Student: The target is a DNA-binding helix-turn-helix protein, or one domain of it: MRNNDEIVAYVDNLRKSQNMSLNELARATGLAKSSLSRYFNKTRDFPVNKVHLFAKALHTTSENILGFEPDDSKTGSTSRDENESQQADLDDDDTIFTFQGRPIPPEDLKIIRRLLKNDDDE

The starting design is a 69-residue minibinder: SNPLVREFKRLLTRFAQIPEVSDFAIDQLEAIETGEMEKLIKENEDIENPAPKFILRLFKAFVKALRNN

The two are predicted to dock like this:
């Protein structure tokens, strides 16, 4: 099993072997390019809980990136990814306001609504 | 300090708990601290995934509000 620095090196080398730019990796993973830059500059730890995004983008497996041998009983997590569209529920007052399936506290809703109103009207 | 900045940073720390956007929310927090917010916006102007695209929209609105203030 790889530690965080080893995971970063593996992912970076795999990306380079595929002639994939940092910008292309960002698009393929759905992550912000600036986040990737920080992972590879080691100013932020690699997000091991998102390794599946990198596995898809780099055409490999999460197990391969993490550096552990797949268990024969790697059963149980054949759950499909919910690539269901995450809509930001920004409707005014009529609905439960959720983001990525999580309820948004009222204090956060207040600033979200204020910011989006400025974007539209001001 | 600025209450808008304090409130928006709190919002970003909550987004940092959501896997799809967590590291981008942290990027925004760092950009606020360094003052390079417009650079971060330009680096990410071609985001197509809905979740990071939404928090970029919020960040752009925040920067606009900050600059008009």
């Amino acid at each position: 099993m790889r530690n965080n620095d080893e995971i970063v090196a593996y992912v970076d080398n795999l990306r380079k072997s595929q002639n994939m730019s940092l910008n292309e990796l960002a698009r393929a993973t759905g992550l912000a390019k600036s986040s990737l830059s920080r992972y590879f500059n080691k100013t932020r730890d690699f997000p091991v809980n998102k390794v599946h995004l990198f596995a898809k983008a780099l055409h490999t497996t999460s197990e391969n990136i993490l550096g552990f041998e797949p268990d024969d009983s790697k059963t149980g997590s054949t759950s499909r990814d919910e690539n269901e569209s995450q809509q930001a529920d920004l409707d005014d007052d009529d609905t439960i306001f959720t983001f990525q399936g999580r309820p948004i506290p009222p204090e956060d809703l207040k600033i979200i609504r204020r910011l989006l109103k400025n974007d539209d009207d001001e | 300090s600025n209450p808008l900045v304090r409130e928006f940073k709190r919002l970003l720390t909550r987004f940092a708990q959501i896997p799809e956007v967590s590291d981008f929310a942290i990027d925004q927090l760092e950009a606020i601290e360094t003052g390079e917010m417009e650079k971060l916006i330009k680096e990410n102007e071609d985001i197509e995934n809905p979740a990071p695209k939404f928090i970029l929209r919020l960040f752009k609105a925040f920067v606009k509000a900050l600059r008009n203030n």

What does the site look like?

Tutor: One part is polar and positively charged: target Arg38, Arg44 and Lys50 meet acidic side chains on the binder's second helix. Another is largely hydrophobic: target Phe99, Ile112, Leu115 and Leu116 face the binder's first and fourth helices. All structures and binding outcomes here are predictions, with no measurements behind them. Each mutant is built on, and compared with, the best design so far, called the template.

Student: Is there any binding penalty from Glu20Gln?

Tutor: None is predicted, and no bonus either. Binder Glu20, in the loop between the first two helices, rests against target Gln100. Glutamine keeps the size, drops the charge and only grazes target Gly30, Leu31 and Gln100. The charge seems to matter little here, and the template is unchanged.

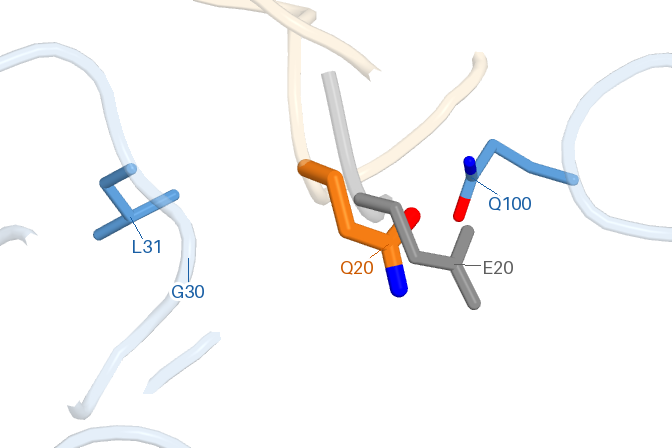
Glu20Gln, with the old side chain in gray, the new one in orange, and target Gly30, Leu31 and Gln100 in blue. In every panel, a dashed line is a polar contact in that particular model; the text follows the consensus of the predictions, so the two can differ.

Student: Is the Glu20Tyr/Ile26Glu/Ile55Leu mutant a stronger binder than the template?

Tutor: Yes, it is predicted to be stronger. Binder Tyr20 leaves target Gln100 to lie against Gly30 and Leu53, a nonpolar surface suited to a ring. In the second helix, position 26 trades packing against target Arg44 for a salt bridge with it. In the fourth, position 55 loses touch with target Phe99. No single replacement can take the credit from this comparison, and all three enter the template.

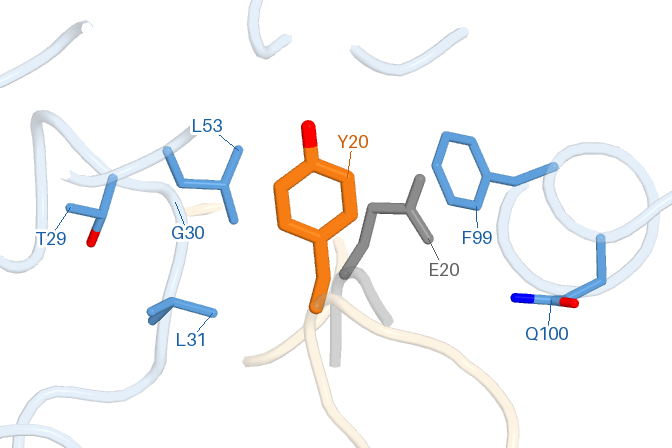
Glu20Tyr beside target Gly30, Leu53 and Gln100.

Student: Does Ile18Tyr/Arg57Lys hurt or help binding?

Tutor: It helps, in the prediction. In the template, binder loop residue Ile18 touches only target Phe99, whereas tyrosine also reaches Gln100 and Arg102. Lys57, in the binder's fourth helix, stays against target Leu116 but lacks arginine's salt bridge to Asp119. The ring's broader reach may outweigh that loss, though neither replacement is tested alone. Both carry forward.

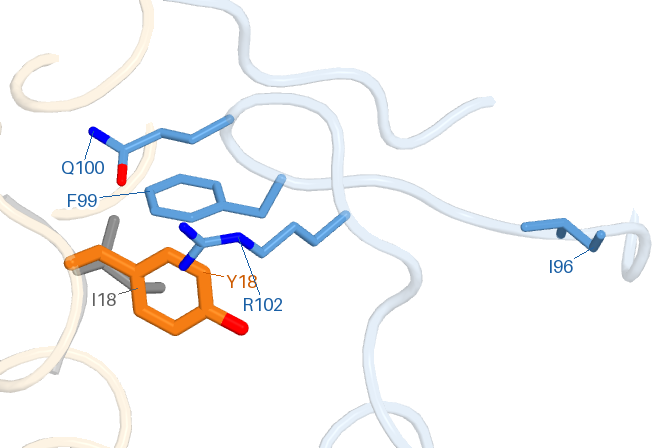
Ile18Tyr beside target Phe99, Gln100 and Arg102.

Student: Is Ala51Asp bad news for binding?

Tutor: Yes, the prediction is very bad news. Binder Ala51, early in the fourth helix, fits its methyl group against target Gln86 and Phe99. With aspartate, no reliable bound arrangement emerges. A larger, charged group probably sits poorly against the aromatic ring, where it would shed water without compensation. Alanine stays.

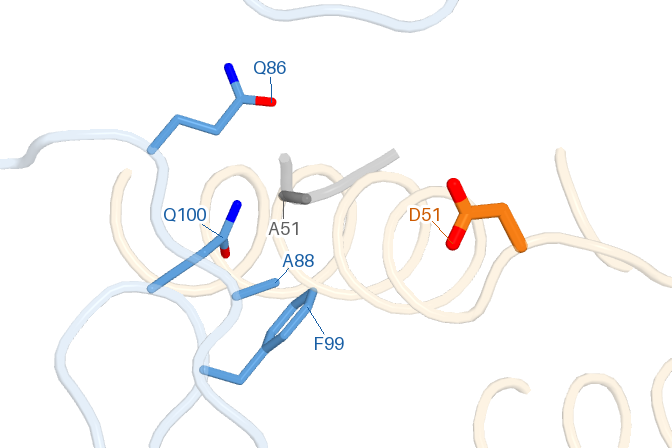
Ala51Asp overlaid on the template's pose, near target Gln86 and Phe99.

Student: How would you categorise Pro3Glu/Tyr20Asn/Ala51Asp: affinity-enhancing, affinity-reducing or neutral?

Tutor: Strongly affinity-reducing, as computed. Binder Pro3 has no lasting target contact, while Tyr20 here touches target Gly30, Leu53, Gln86 and Gln100. The mutant cannot be placed with confidence and is dropped. Ala51Asp does that by itself, so we learn little about the other two replacements.

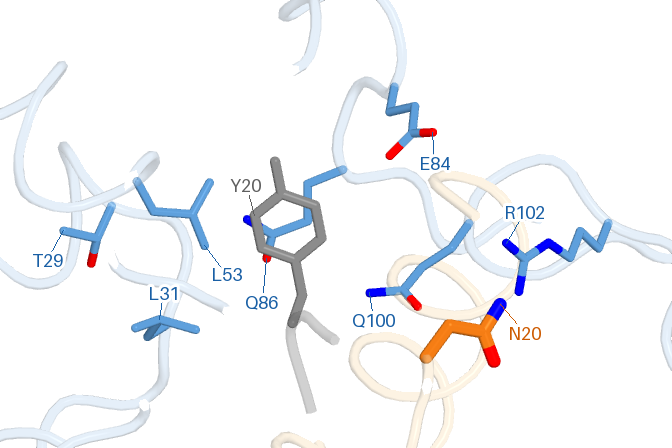
Tyr20Asn overlaid on the template's pose, near target Leu53, Gln86 and Gln100.

Student: Does Pro19Glu carry a binding penalty?

Tutor: No, it brings a predicted bonus. This binder loop position keeps its backbone hydrogen bond to target Lys50. Glutamate also lies along target Lys50 and Leu53 and hydrogen bonds to His52. Its longer side chain and polar tip apparently reach partners that proline cannot. Glu19 joins the template.

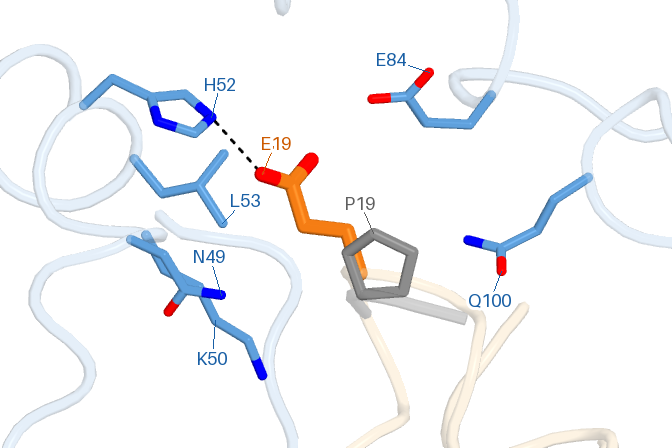
Pro19Glu beside target Lys50, His52 and Leu53.

Student: Does the Ala25Val mutant bind more strongly than the template?

Tutor: Yes, the modelled binding is stronger. Neither residue at this second-helix position touches the target consistently, so direct contacts don't explain it. Nearby, binder Asp23 and Phe24 gain backbone hydrogen bonds to target Arg44 and Ser35, respectively, although Asp23 loses its salt bridge to Arg44. Valine may subtly adjust how the helix sits, and it is kept.

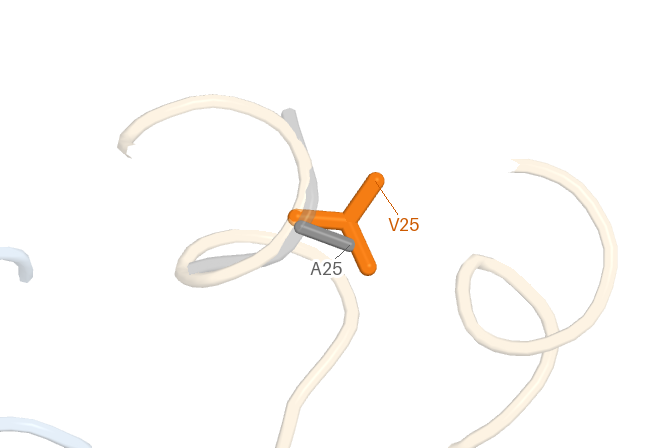
Ala25Val, with no target residue close enough to draw.

Student: Say whether Phe15Val hurts or helps.

Tutor: It hurts predicted binding badly. Phe15, in the binder's first helix, leans on target Phe99, and valine makes no lasting contact with the target. It is still hydrophobic, but presumably too short to span the gap. The template keeps phenylalanine.

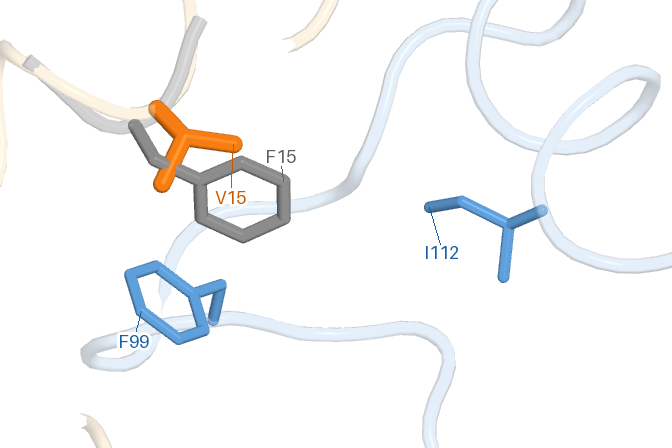
Phe15Val with target Phe99 and Ile112.

Student: Would Val21Phe/Asn49Thr be bad news?

Tutor: Yes, binding is expected to be far weaker. Both positions lie in binder loops. Val21 touches target Phe99, while Asn49 sits against target Arg27 and Gly30 and hydrogen bonds to the Arg27 backbone. The mutant has no dependable bound structure and is set aside. Crowding by the new ring or threonine's shorter reach could be responsible.

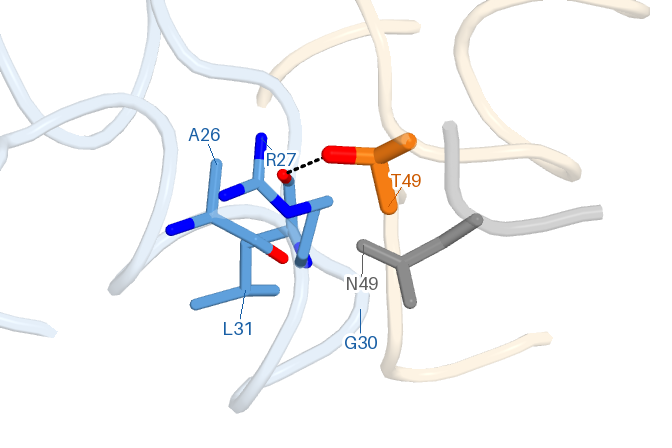
Asn49Thr beside target Ala26, Arg27 and Gly30.

Student: Does Tyr20Asn/Asn49Pro/Ala51Glu enhance affinity, reduce it or leave it alone?

Tutor: It sharply reduces predicted affinity, leaving the binder's placement uncertain. It removes the ring that meets target Leu53, takes away the amide beside target Arg27, and again puts an acid next to target Phe99. Each is a plausible cost, but they can't be separated. None is kept.

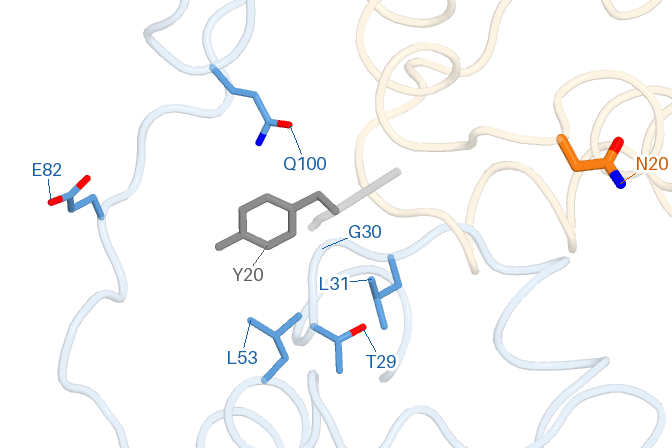
Tyr20Asn overlaid on the template's pose, near target Gly30, Leu53 and Gln100.

Student: Any binding penalty from Glu43Gln/Ala61Leu?

Tutor: Yes, a large computed penalty. Glu43, in the binder's third helix, forms a salt bridge with target Arg38; neutral glutamine loses it and merely brushes target Lys33 and Ser34. In the fourth helix, binder Ala61 meets target Leu115 and Asp119. Leucine meets Leu116 instead, while binder Lys57 and Leu58 lose contact with that residue. Lost charge, added bulk or both may be at fault, and the template stands.

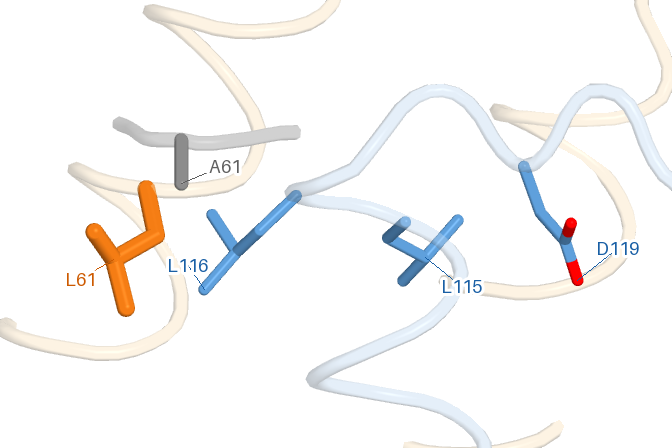
Ala61Leu beside target Leu115, Leu116 and Asp119.

Student: Is Phe24Val a stronger binder than the template?

Tutor: No, it is predicted to be much weaker. Binder Phe24, in the second helix, covers target Ala32 and makes a backbone hydrogen bond to Ser35. Valine hardly reaches either. A target side chain as small as alanine probably leaves space that the ring fills, so Phe24 remains.

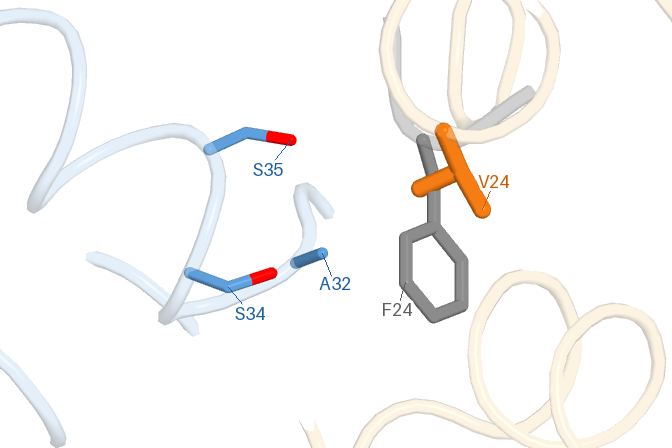
Phe24Val with target Ala32, Ser34 and Ser35.

Student: Does Pro50Ala/Leu58Trp help or hurt?

Tutor: It hurts modelled binding severely. Both lie in the binder's fourth helix, where Pro50 has no regular target partner and Leu58 nestles against target Ile112 and Leu116. No trustworthy complex emerges for the mutant. Tryptophan may be too bulky, or proline may help shape the start of the helix. Neither replacement is adopted.

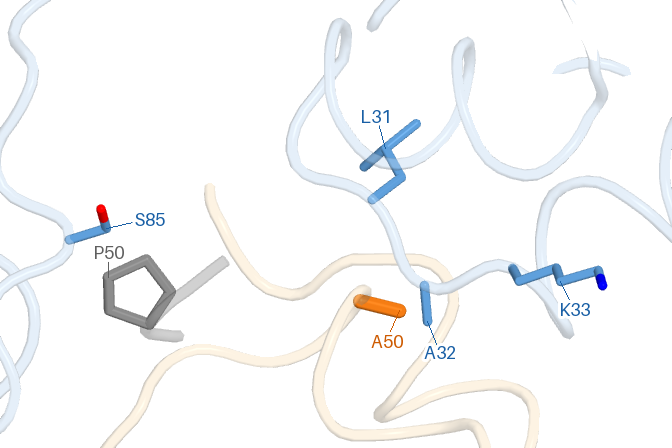
Pro50Ala overlaid on the template's pose, near target Leu31, Ala32 and Lys33.

Student: Is Asp27Pro bad news for the binder?

Tutor: Yes, predicted binding falls steeply. Binder Asp27, in the second helix, hydrogen bonds to target Ser34 and Ser35 and forms salt bridges with Arg38 and Arg44. Proline has no side-chain group for those bonds and may also distort the helix. The mutant finds no convincing fit and is discarded.

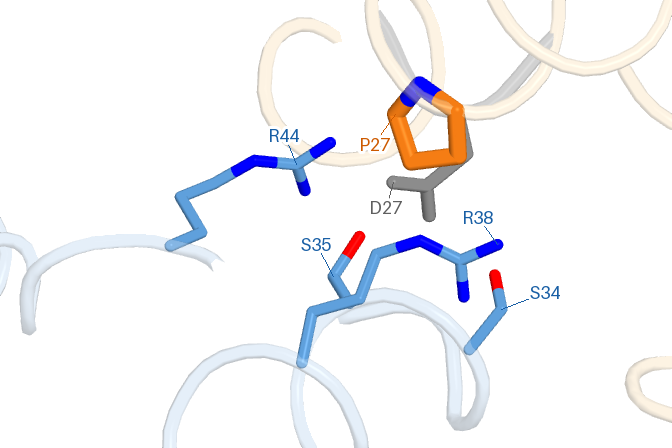
Asp27Pro overlaid on the template's pose, near target Ser34, Ser35, Arg38 and Arg44.

Student: Categorise Tyr20Gln: enhancing, reducing or neutral?

Tutor: Strongly affinity-reducing, by prediction. Glutamine still touches target Gly30 but loses tyrosine's contact with Leu53. This isolates binder position 20 and suggests that the ring contributes to the earlier triple mutant's gain. It also fits glutamate and glutamine faring alike, since neither offers a broad nonpolar face. Tyrosine stays.

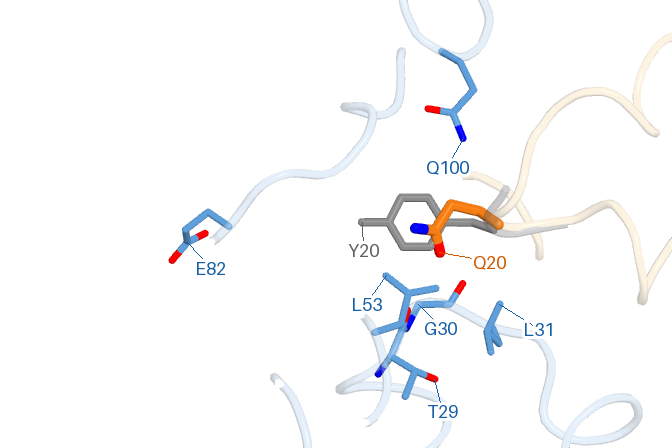
Tyr20Gln beside target Gly30, Leu53 and Gln100.

Student: Is there a penalty for Asp27Gln?

Tutor: Yes, a heavy one is predicted, with no clear placement on the target. Glutamine suits helices and can hydrogen bond, so helix distortion alone is unlikely to explain both mutants at this position. Both lack the short, charged side chain that links the target's serines and arginines. The template retains Asp27.

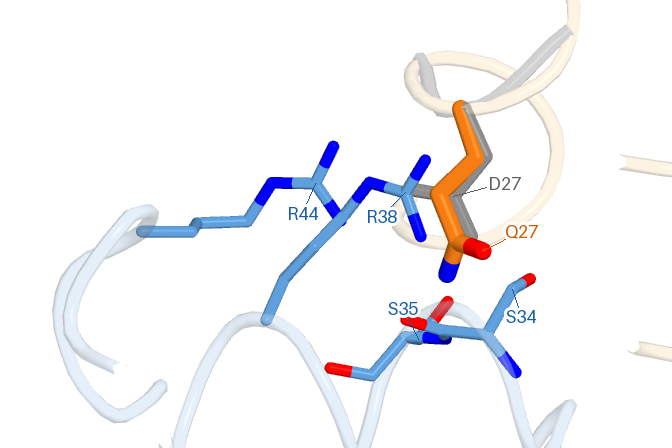
Asp27Gln overlaid on the template's pose, near target Ser34, Ser35, Arg38 and Arg44.

Student: Which design is best overall?

Tutor: The one carrying Ile18Tyr/Pro19Glu/Glu20Tyr/Ala25Val/Ile26Glu/Ile55Leu/Arg57Lys. It is predicted to bind far better than the starting design, with a confidently modelled interface. Its sequence is: SNPLVREFKRLLTRFAQYEYVSDFVEDQLEAIETGEMEKLIKENEDIENPAPKFLLKLFKAFVKALRNN

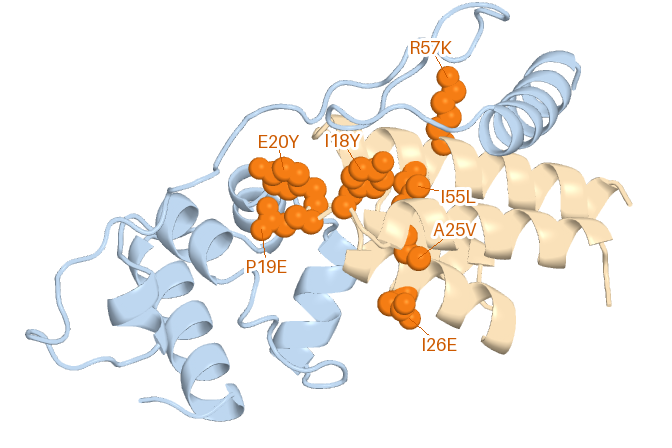
The final complex, with the target in pale blue, the binder in pale orange and the side chains that differ from the start as orange spheres.

Student: What does this target want from a binder?

Tutor: The predictions favor acids facing its basic patch, most clearly binder Asp27 between target Arg38 and Arg44, with Glu19 reaching target Lys50 and His52. They favor aromatic rings at binder positions 15, 20 and 24, against target Phe99, Leu53 and Ala32 respectively. Binder Val25 is preferred too, apparently indirectly. Binder Tyr18, Glu43, Leu58 and Ala61 look useful, but that evidence comes only from combined replacements.

The predictions disfavor shrinking those three rings, removing the carboxylate at binder position 27, or putting an acid at position 51, where a small nonpolar side chain suits target Phe99. More tentatively, they argue against extra bulk where the binder's fourth helix meets target Leu115 and Leu116.